# Substitutions in a minibinder against arsenate reductase

A lone arginine stands among acidic side chains on one face of arsenate reductase, the target here. The same surface includes helical alanines and loops bearing leucine and proline.

Target sequence: MITIYHNPRCSKSRETLALIETLNTTGAPVNVVEYLKTPPTVEELETLHHQLGRPMRDMLRDGEEPYKTLDLGRAELTDAEAYAAIAAHPILLQRPIVVYRGKAAIGRPPEAVRALFE

Starting minibinder, 63 residues: MLSEEEELFLRILLEQARRVRRARRGAGSGRGRRAYRRALRRLIIWAEAYEVYLRRQRRRRNQ

Structure prediction before any mutation:
Amino acid sequence: MITIYHNPRCSKSRETLALIETLNTTGAPVNVVEYLKTPPTVEELETLHHQLGRPMRDMLRDGEEPYKTLDLGRAELTDAEAYAAIAAHPILLQRPIVVYRGKAAIGRPPEAVRALFE
Amino acid sequence: MLSEEEELFLRILLEQARRVRRARRGAGSGRGRRAYRRALRRLIIWAEAYEVYLRRQRRRRNQ
């Protein structure tokens, strides 16, 4: 199963969804998660972070109001605090994120997700 | 019984409360008062984040 954490109002998210449909030559099911409507839990975010294998800050949108108000730019921010912040304020989640075969990639640029299909 | 997520939020809130107590000890100076106010603001904002989380948990159970 291919999962995409998707925001339909985001062009990179739409482009990435279109791209994974072309890369999905085997016809694996595609699970589109609109994370603003169905926010990820802390446990789901921890799993996603592990599958991504990137620094926690790659999952955070630093231009959003909760980023400033929760002081998420501080050097001592823990991964657990970041998961809690995103679970409470899902607008903080960097998007799109695609998960396939136990690995994840951020679709910025959308082409970065090609590695999941190789 | 508290979920792992509820425990996480409560641990964060407890740590913020401890930071407020420590900062209060220095609040006799101008620099110390500013640090105390920052610590208080952070505690309040995390309490609000927990409140948002709890409202979403209630909605999920009701669906």

All structures and outcomes here are computed rather than measured, with each predicted complex judged at its interface. Each trial alters the template, meaning the best design so far, and is compared with it.

## Trial 1: I45A

I45A, in the binder's second helix, makes the design far more likely to bind, by the model. With Ile45 the binder cannot be placed reliably on the target, whereas Ala45 rests against the target's loop residues Thr69 and Leu70. The branched isoleucine probably leaves too little room for the helix to approach this loop. Ala45 enters the template.

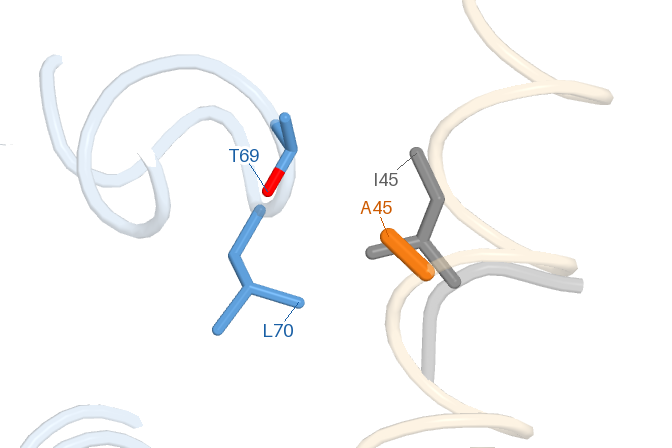
I45A beside target Thr69 and Leu70, with the old side chain gray, the new one orange and target residues blue. The close-ups each come from a single predicted structure, whose polar contacts are dashed; some don't hold up in repeat predictions, and the text doesn't count them.

## Trial 2: W46Y

With W46Y, one position along, predicted binding becomes far less likely. Binder Trp46 lies across target Leu70, Glu81, Ala84 and Ala85. Tyrosine keeps Leu70 and hydrogen-bonds to the Glu81 backbone but gives up the alanines, and binder Leu8 also loses Ala84. Binder Gln16 gains a hydrogen bond to Glu81, yet polar contacts seem a poor exchange for the broad indole ring. Trp46 stays.

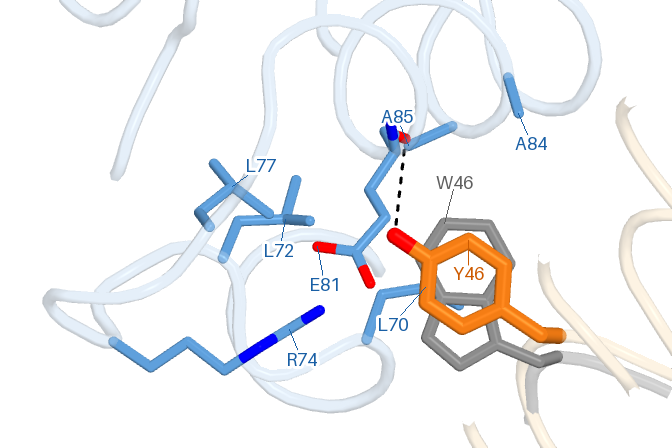
W46Y among target residues including Leu70, Glu81, Ala84 and Ala85.

## Trial 3: V52R

The model finds V52R, also in the second helix, more likely to bind. Valine only grazes target Ala88, while arginine hydrogen-bonds to that residue's backbone and both packs against and hydrogen-bonds to target His89. Its length and polar tip plausibly outweigh the contact that binder Trp46 loses with target Ala84. Arg52 is carried forward.

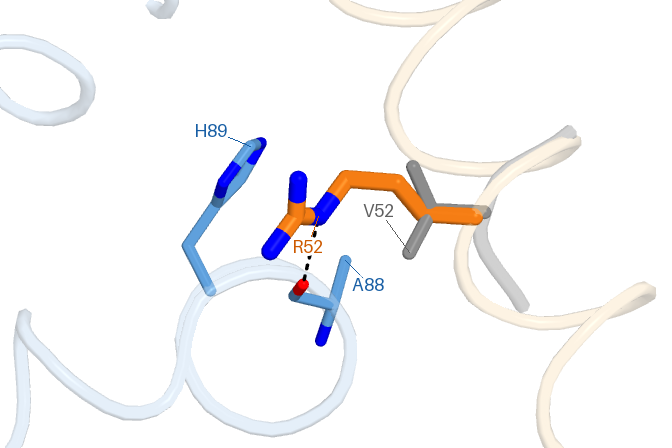
V52R with target Ala88 and His89.

## Trial 4: I12V

I12V, in the binder's first helix, lowers the modelled likelihood of binding. Both side chains lean on target Glu81, and binder Arg60 even gains a hydrogen bond to the backbone of target Pro39. The contacts do not explain the decline. The template keeps Ile12.

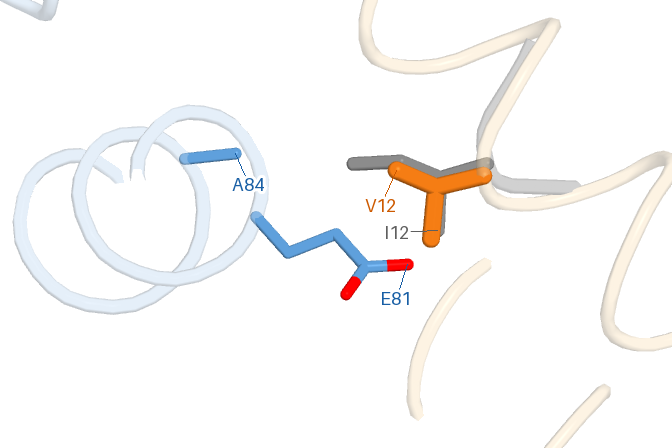
I12V next to target Glu81 and Ala84.

## Trial 5: R42N+W46L+A49F

The second-helix combination R42N+W46L+A49F is far less likely to bind, by the model. In the template, Arg42 forms a salt bridge with target Asp71, Trp46 covers target Leu70, Glu81 and Ala85, and Ala49 brushes target Leu70, Ala88 and His89. The variant has no dependable placement. Lost contacts or crowding by phenylalanine could be responsible, but the effects cannot be separated. None is kept.

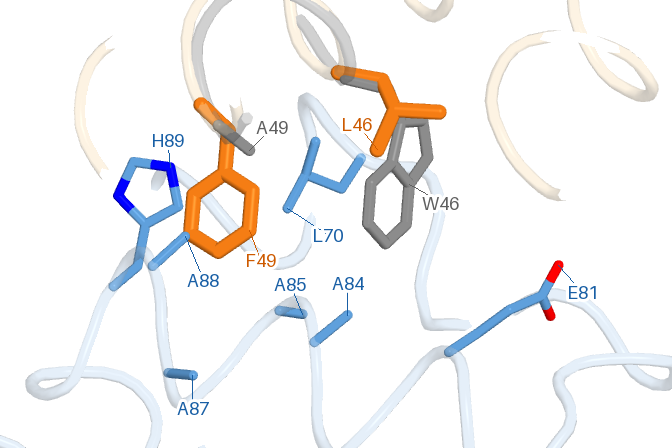
W46L and A49F laid onto the template's pose, near target Leu70, Glu81, Ala85, Ala88 and His89.

## Trial 6: W46Y

W46Y, now in the template containing Arg52, again makes binding far less likely in the prediction. Here binder Trp46 hydrogen-bonds to the backbone of target Leu70. Tyrosine bonds to the target's Glu81 backbone instead and loses Ala85, while binder Leu8 leaves target Ala80 and Ala84. The ring change thus appears to disturb the first helix too. The template is unchanged.

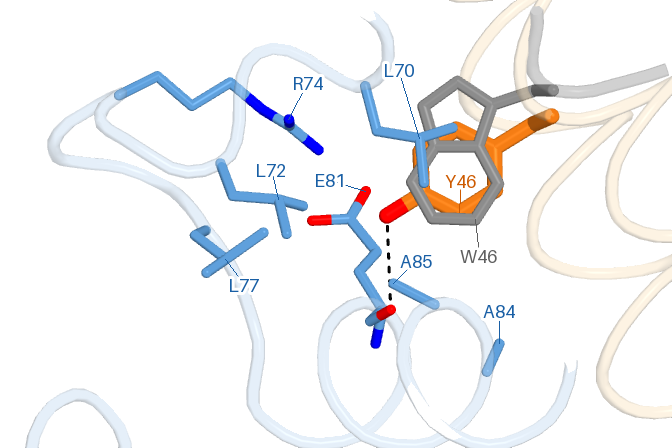
W46Y with target Leu70, Arg74, Glu81, Ala85 and their neighbors.

## Trial 7: F9L

The computed chance of binding falls sharply with F9L, in the first helix. Binder Phe9 spans target Ala84 and Ala88, whereas leucine reaches only Ala84. A new contact between binder Glu5 and target Thr41 does not compensate. Alanines one helical turn apart offer a flat, nonpolar surface that probably suits an aromatic ring. Phe9 remains.

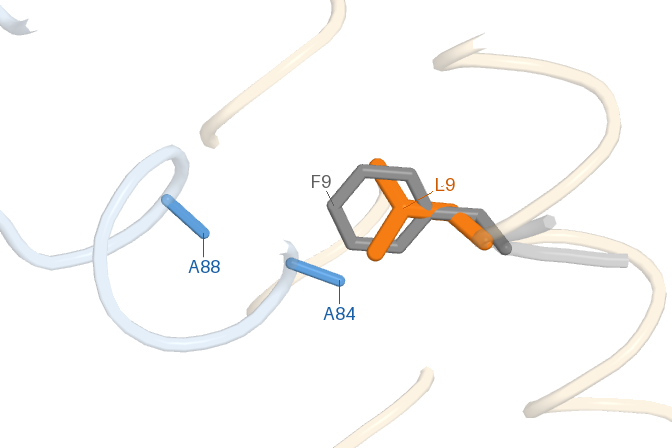
F9L opposite target Ala84 and Ala88.

## Trial 8: W46Y+R52N

W46Y+R52N gives a design the model considers far less likely to bind. Binder Tyr46 again trades a hydrogen bond to the target's Leu70 backbone for one to the Glu81 backbone, and loses Ala85. Binder Asn52 still bonds to the backbone of target Ala88 but misses His89. Because W46Y alone causes a large drop, asparagine's share is unclear. Both are discarded.

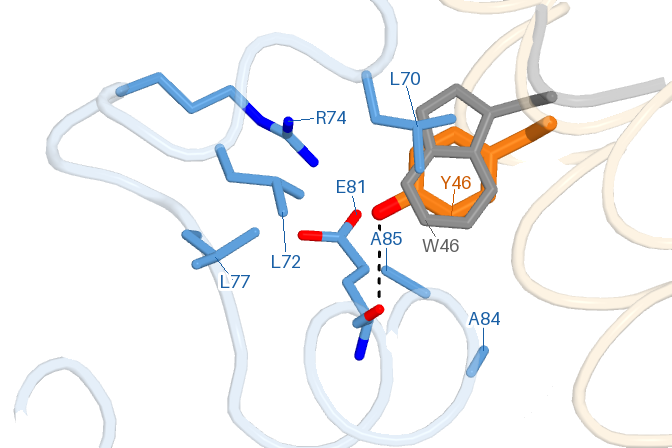
The W46Y substitution of this pair, near target Leu70, Glu81, Ala84 and Ala85.

## Trial 9: R19L

After R19L, in the first helix, the design is about as likely to bind as before, by the model. Binder Arg19 makes a salt bridge with target Glu76 but also sits near the positive target Arg74. Leucine makes no lasting contact, so attraction and repulsion disappear together and may cancel. Elsewhere, binder Trp46 loses its backbone hydrogen bond to the target and binder Arg60 gains one. The template retains Arg19.

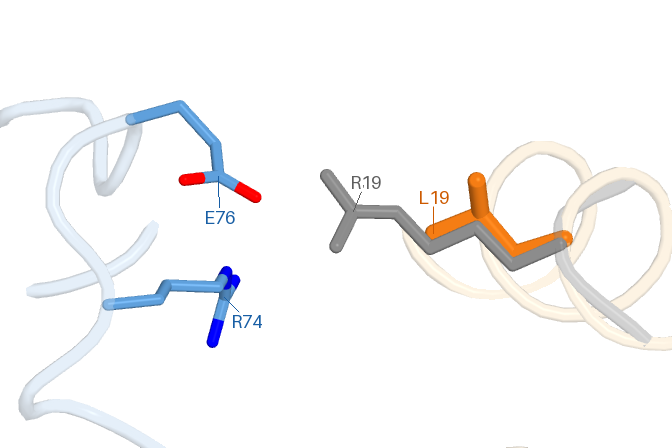
R19L near target Arg74 and Glu76.

## Trial 10: I12K+A49L+R52V

Changing both helices with I12K+A49L+R52V makes predicted binding far less likely. No reliable arrangement of the complex emerges, so only the old contacts offer clues. Lysine replaces a nonpolar partner of target Glu81, valine removes the arginine bonded to target Ala88 and His89, and leucine enlarges binder Ala49. As in trial 5, bulk at position 49 is a suspect, though unproven. The template stands.

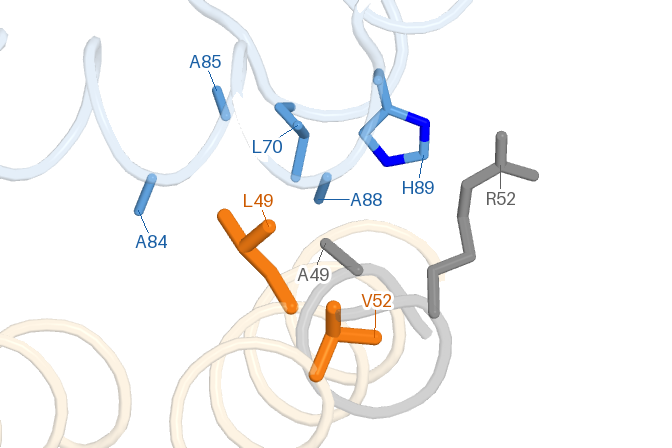
A49L and R52V with target Leu70, Ala84, Ala85, Ala88 and His89.

## Trial 11: E5L

E5L, early in the first helix, leaves the design far less likely to bind in the model. Binder Glu5 packs against target Val42 and hydrogen-bonds to its backbone. Leucine preserves the packing but cannot make that bond, and binder Phe9 loses target Ala88. The branched side chain may shift how the helix sits. Leu5 is not adopted.

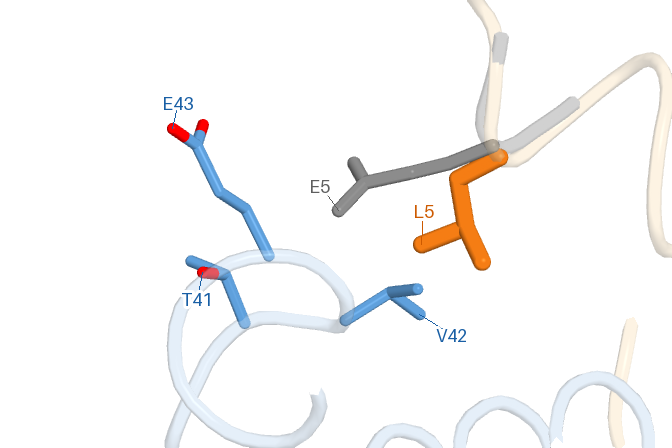
E5L beside target Thr41, Val42 and Glu43.

## Trial 12: E4R+E5G+E6T

Together, E4R+E5G+E6T raise the predicted likelihood of binding. Binder Glu4 has no stable partner, but Arg4 forms a salt bridge with target Glu46. Gly5 only skims target Val42 and Glu43, and position 6 has no steady contact before or after.

Removing negative charge near an acidic target helix plausibly helps, though no single substitution can take the credit. The hydrogen bond to Val42 vanishes here too, suggesting that its loss may not fully explain E5L. All three join the template.

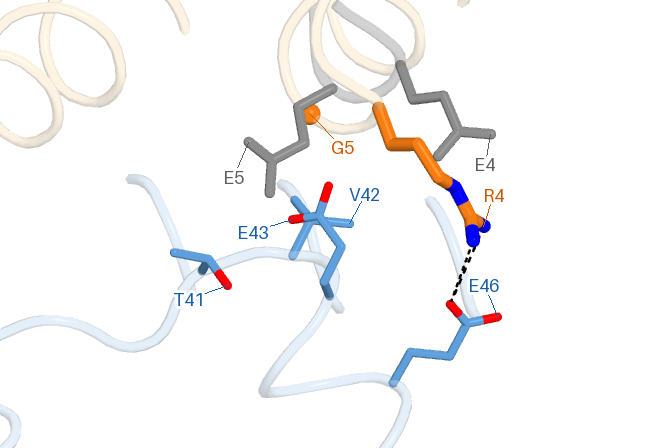
E4R and E5G alongside target Thr41, Val42, Glu43 and Glu46.

## Trial 13: R56I+Q57E

By the model, binding is more likely with R56I+Q57E, late in the second helix. Binder Arg56 contacts target Pro39 and Pro90 and hydrogen-bonds to the Ala88 backbone, while Ile56 packs against Pro39 and Ala88. Position 57 just grazes target Thr41 either way, and binder Phe9 loses Ala88. A nonpolar side chain may suit the proline and alanine, but a charge effect from Glu57 is also possible. Both are carried forward.

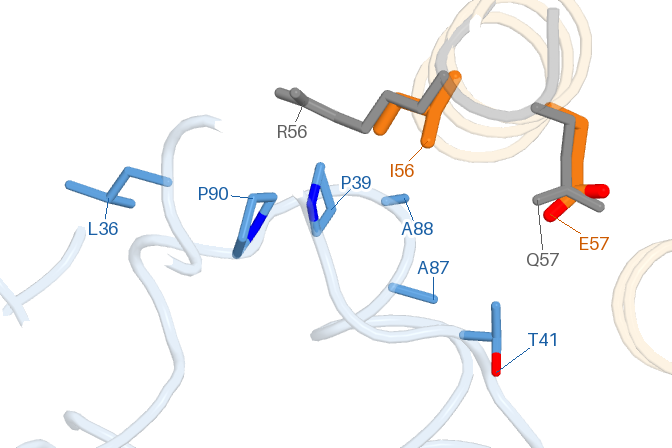
R56I and Q57E near target Pro39, Thr41, Ala88 and Pro90.

## Trial 14: W46F

W46F is less likely to bind than the template, according to the model. The binder adopts a different pose, in which Phe46 meets target Ala84, Ala87 and Ala88 instead of Leu70, Glu81 and Ala85. Phenylalanine is smaller and lacks the ring NH that can bond to the Leu70 backbone, so aromatic character alone seems insufficient. Trp46 is retained.

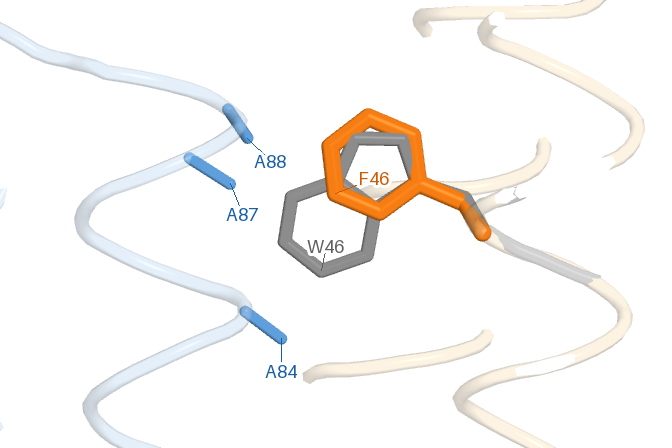
W46F with the old binder laid onto the new pose, beside target Ala84, Ala87 and Ala88.

## Trial 15: R42D

The charge reversal R42D leaves the modelled likelihood of binding essentially unchanged. Binder Arg42 forms a salt bridge with target Asp71 but lies near target Arg74. Aspartate removes both interactions and puts its own negative charge near Asp71, while binder Ala49 gains packing against target Leu70. On this loop of mixed charge, gains and losses may balance. Arg42 stays.

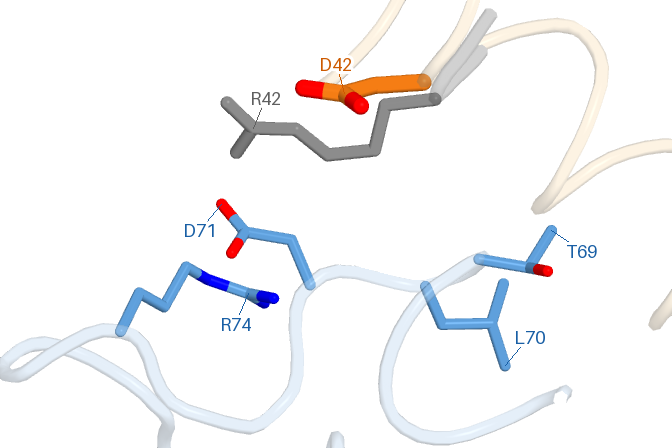
R42D with target Thr69, Leu70, Asp71 and Arg74.

## Trial 16: A45N+I56Y

With A45N+I56Y, binding is predicted to be about as likely as with the template. Binder Asn45 keeps contact with target Thr69 and adds a hydrogen bond to its backbone, and Tyr56 adds target Pro90 to Pro39 and Ala88. Binder Phe9 and Arg52 regain contacts with target Ala88 and His89 respectively, but binder Trp46 loses target Glu81. The added contacts bring no clear benefit, and the substitutions could be offsetting each other. Neither is kept.

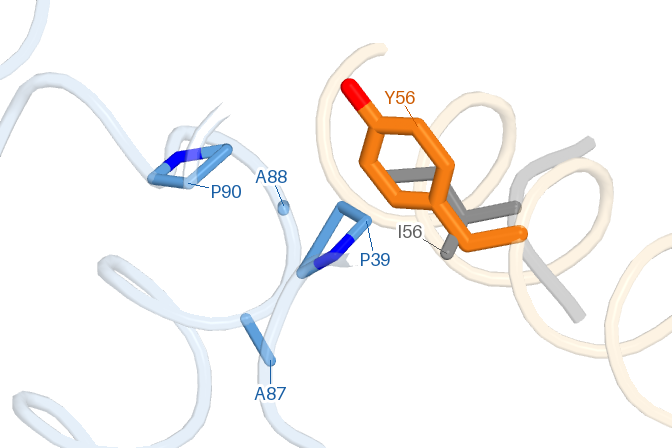
I56Y near target Pro39, Ala87, Ala88 and Pro90.

## The resulting design

The best design is the template from trial 13, carrying E4R+E5G+E6T+I45A+V52R+R56I+Q57E. By the model, it is far more likely to bind than the starting design, and its interface is predicted with confidence.

Final sequence: MLSRGTELFLRILLEQARRVRRARRGAGSGRGRRAYRRALRRLIAWAEAYERYLRIERRRRNQ

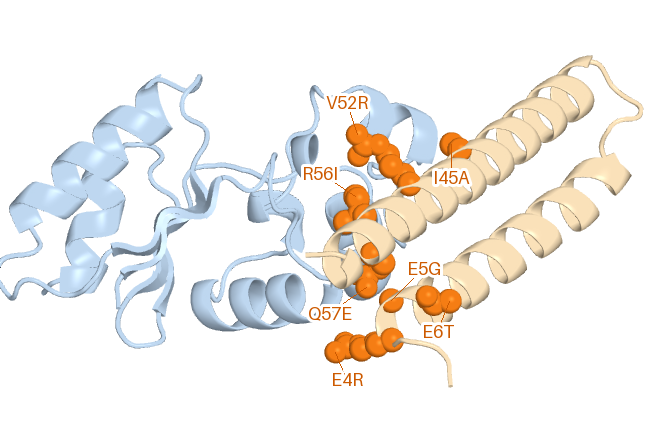
The whole final complex, with the target pale blue, the binder pale orange and side chains that differ from the start as orange spheres.

## What this target wants from a binder

The predictions favor tryptophan at binder position 46, covering target Leu70, Glu81 and Ala85 and hydrogen-bonding to the Leu70 backbone. Beside it, position 45 favors alanine over isoleucine against target Thr69, although asparagine is tolerated alongside I56Y. In the first helix, Phe9 and Ile12 are preferred to the smaller replacements tried, and with Leu8 they cover the target helix around Glu81 and Ala84.

Around this core, the model favors a long hydrogen-bond donor, arginine, at position 52 near target Ala88 and His89. It also favors Arg4 facing target Glu46 and Ile56 against target Pro39, each supported only as part of a group. The salt bridges from binder positions 19 and 42 seem dispensable, perhaps because target Arg74 lies near both.

The predictions argue against tyrosine or phenylalanine at 46, leucine at 5 or 9, valine at 12 and, less certainly, bulky residues at 49. On this surface, they favor preserving the fit of the nonpolar core over gaining hydrogen bonds at its expense.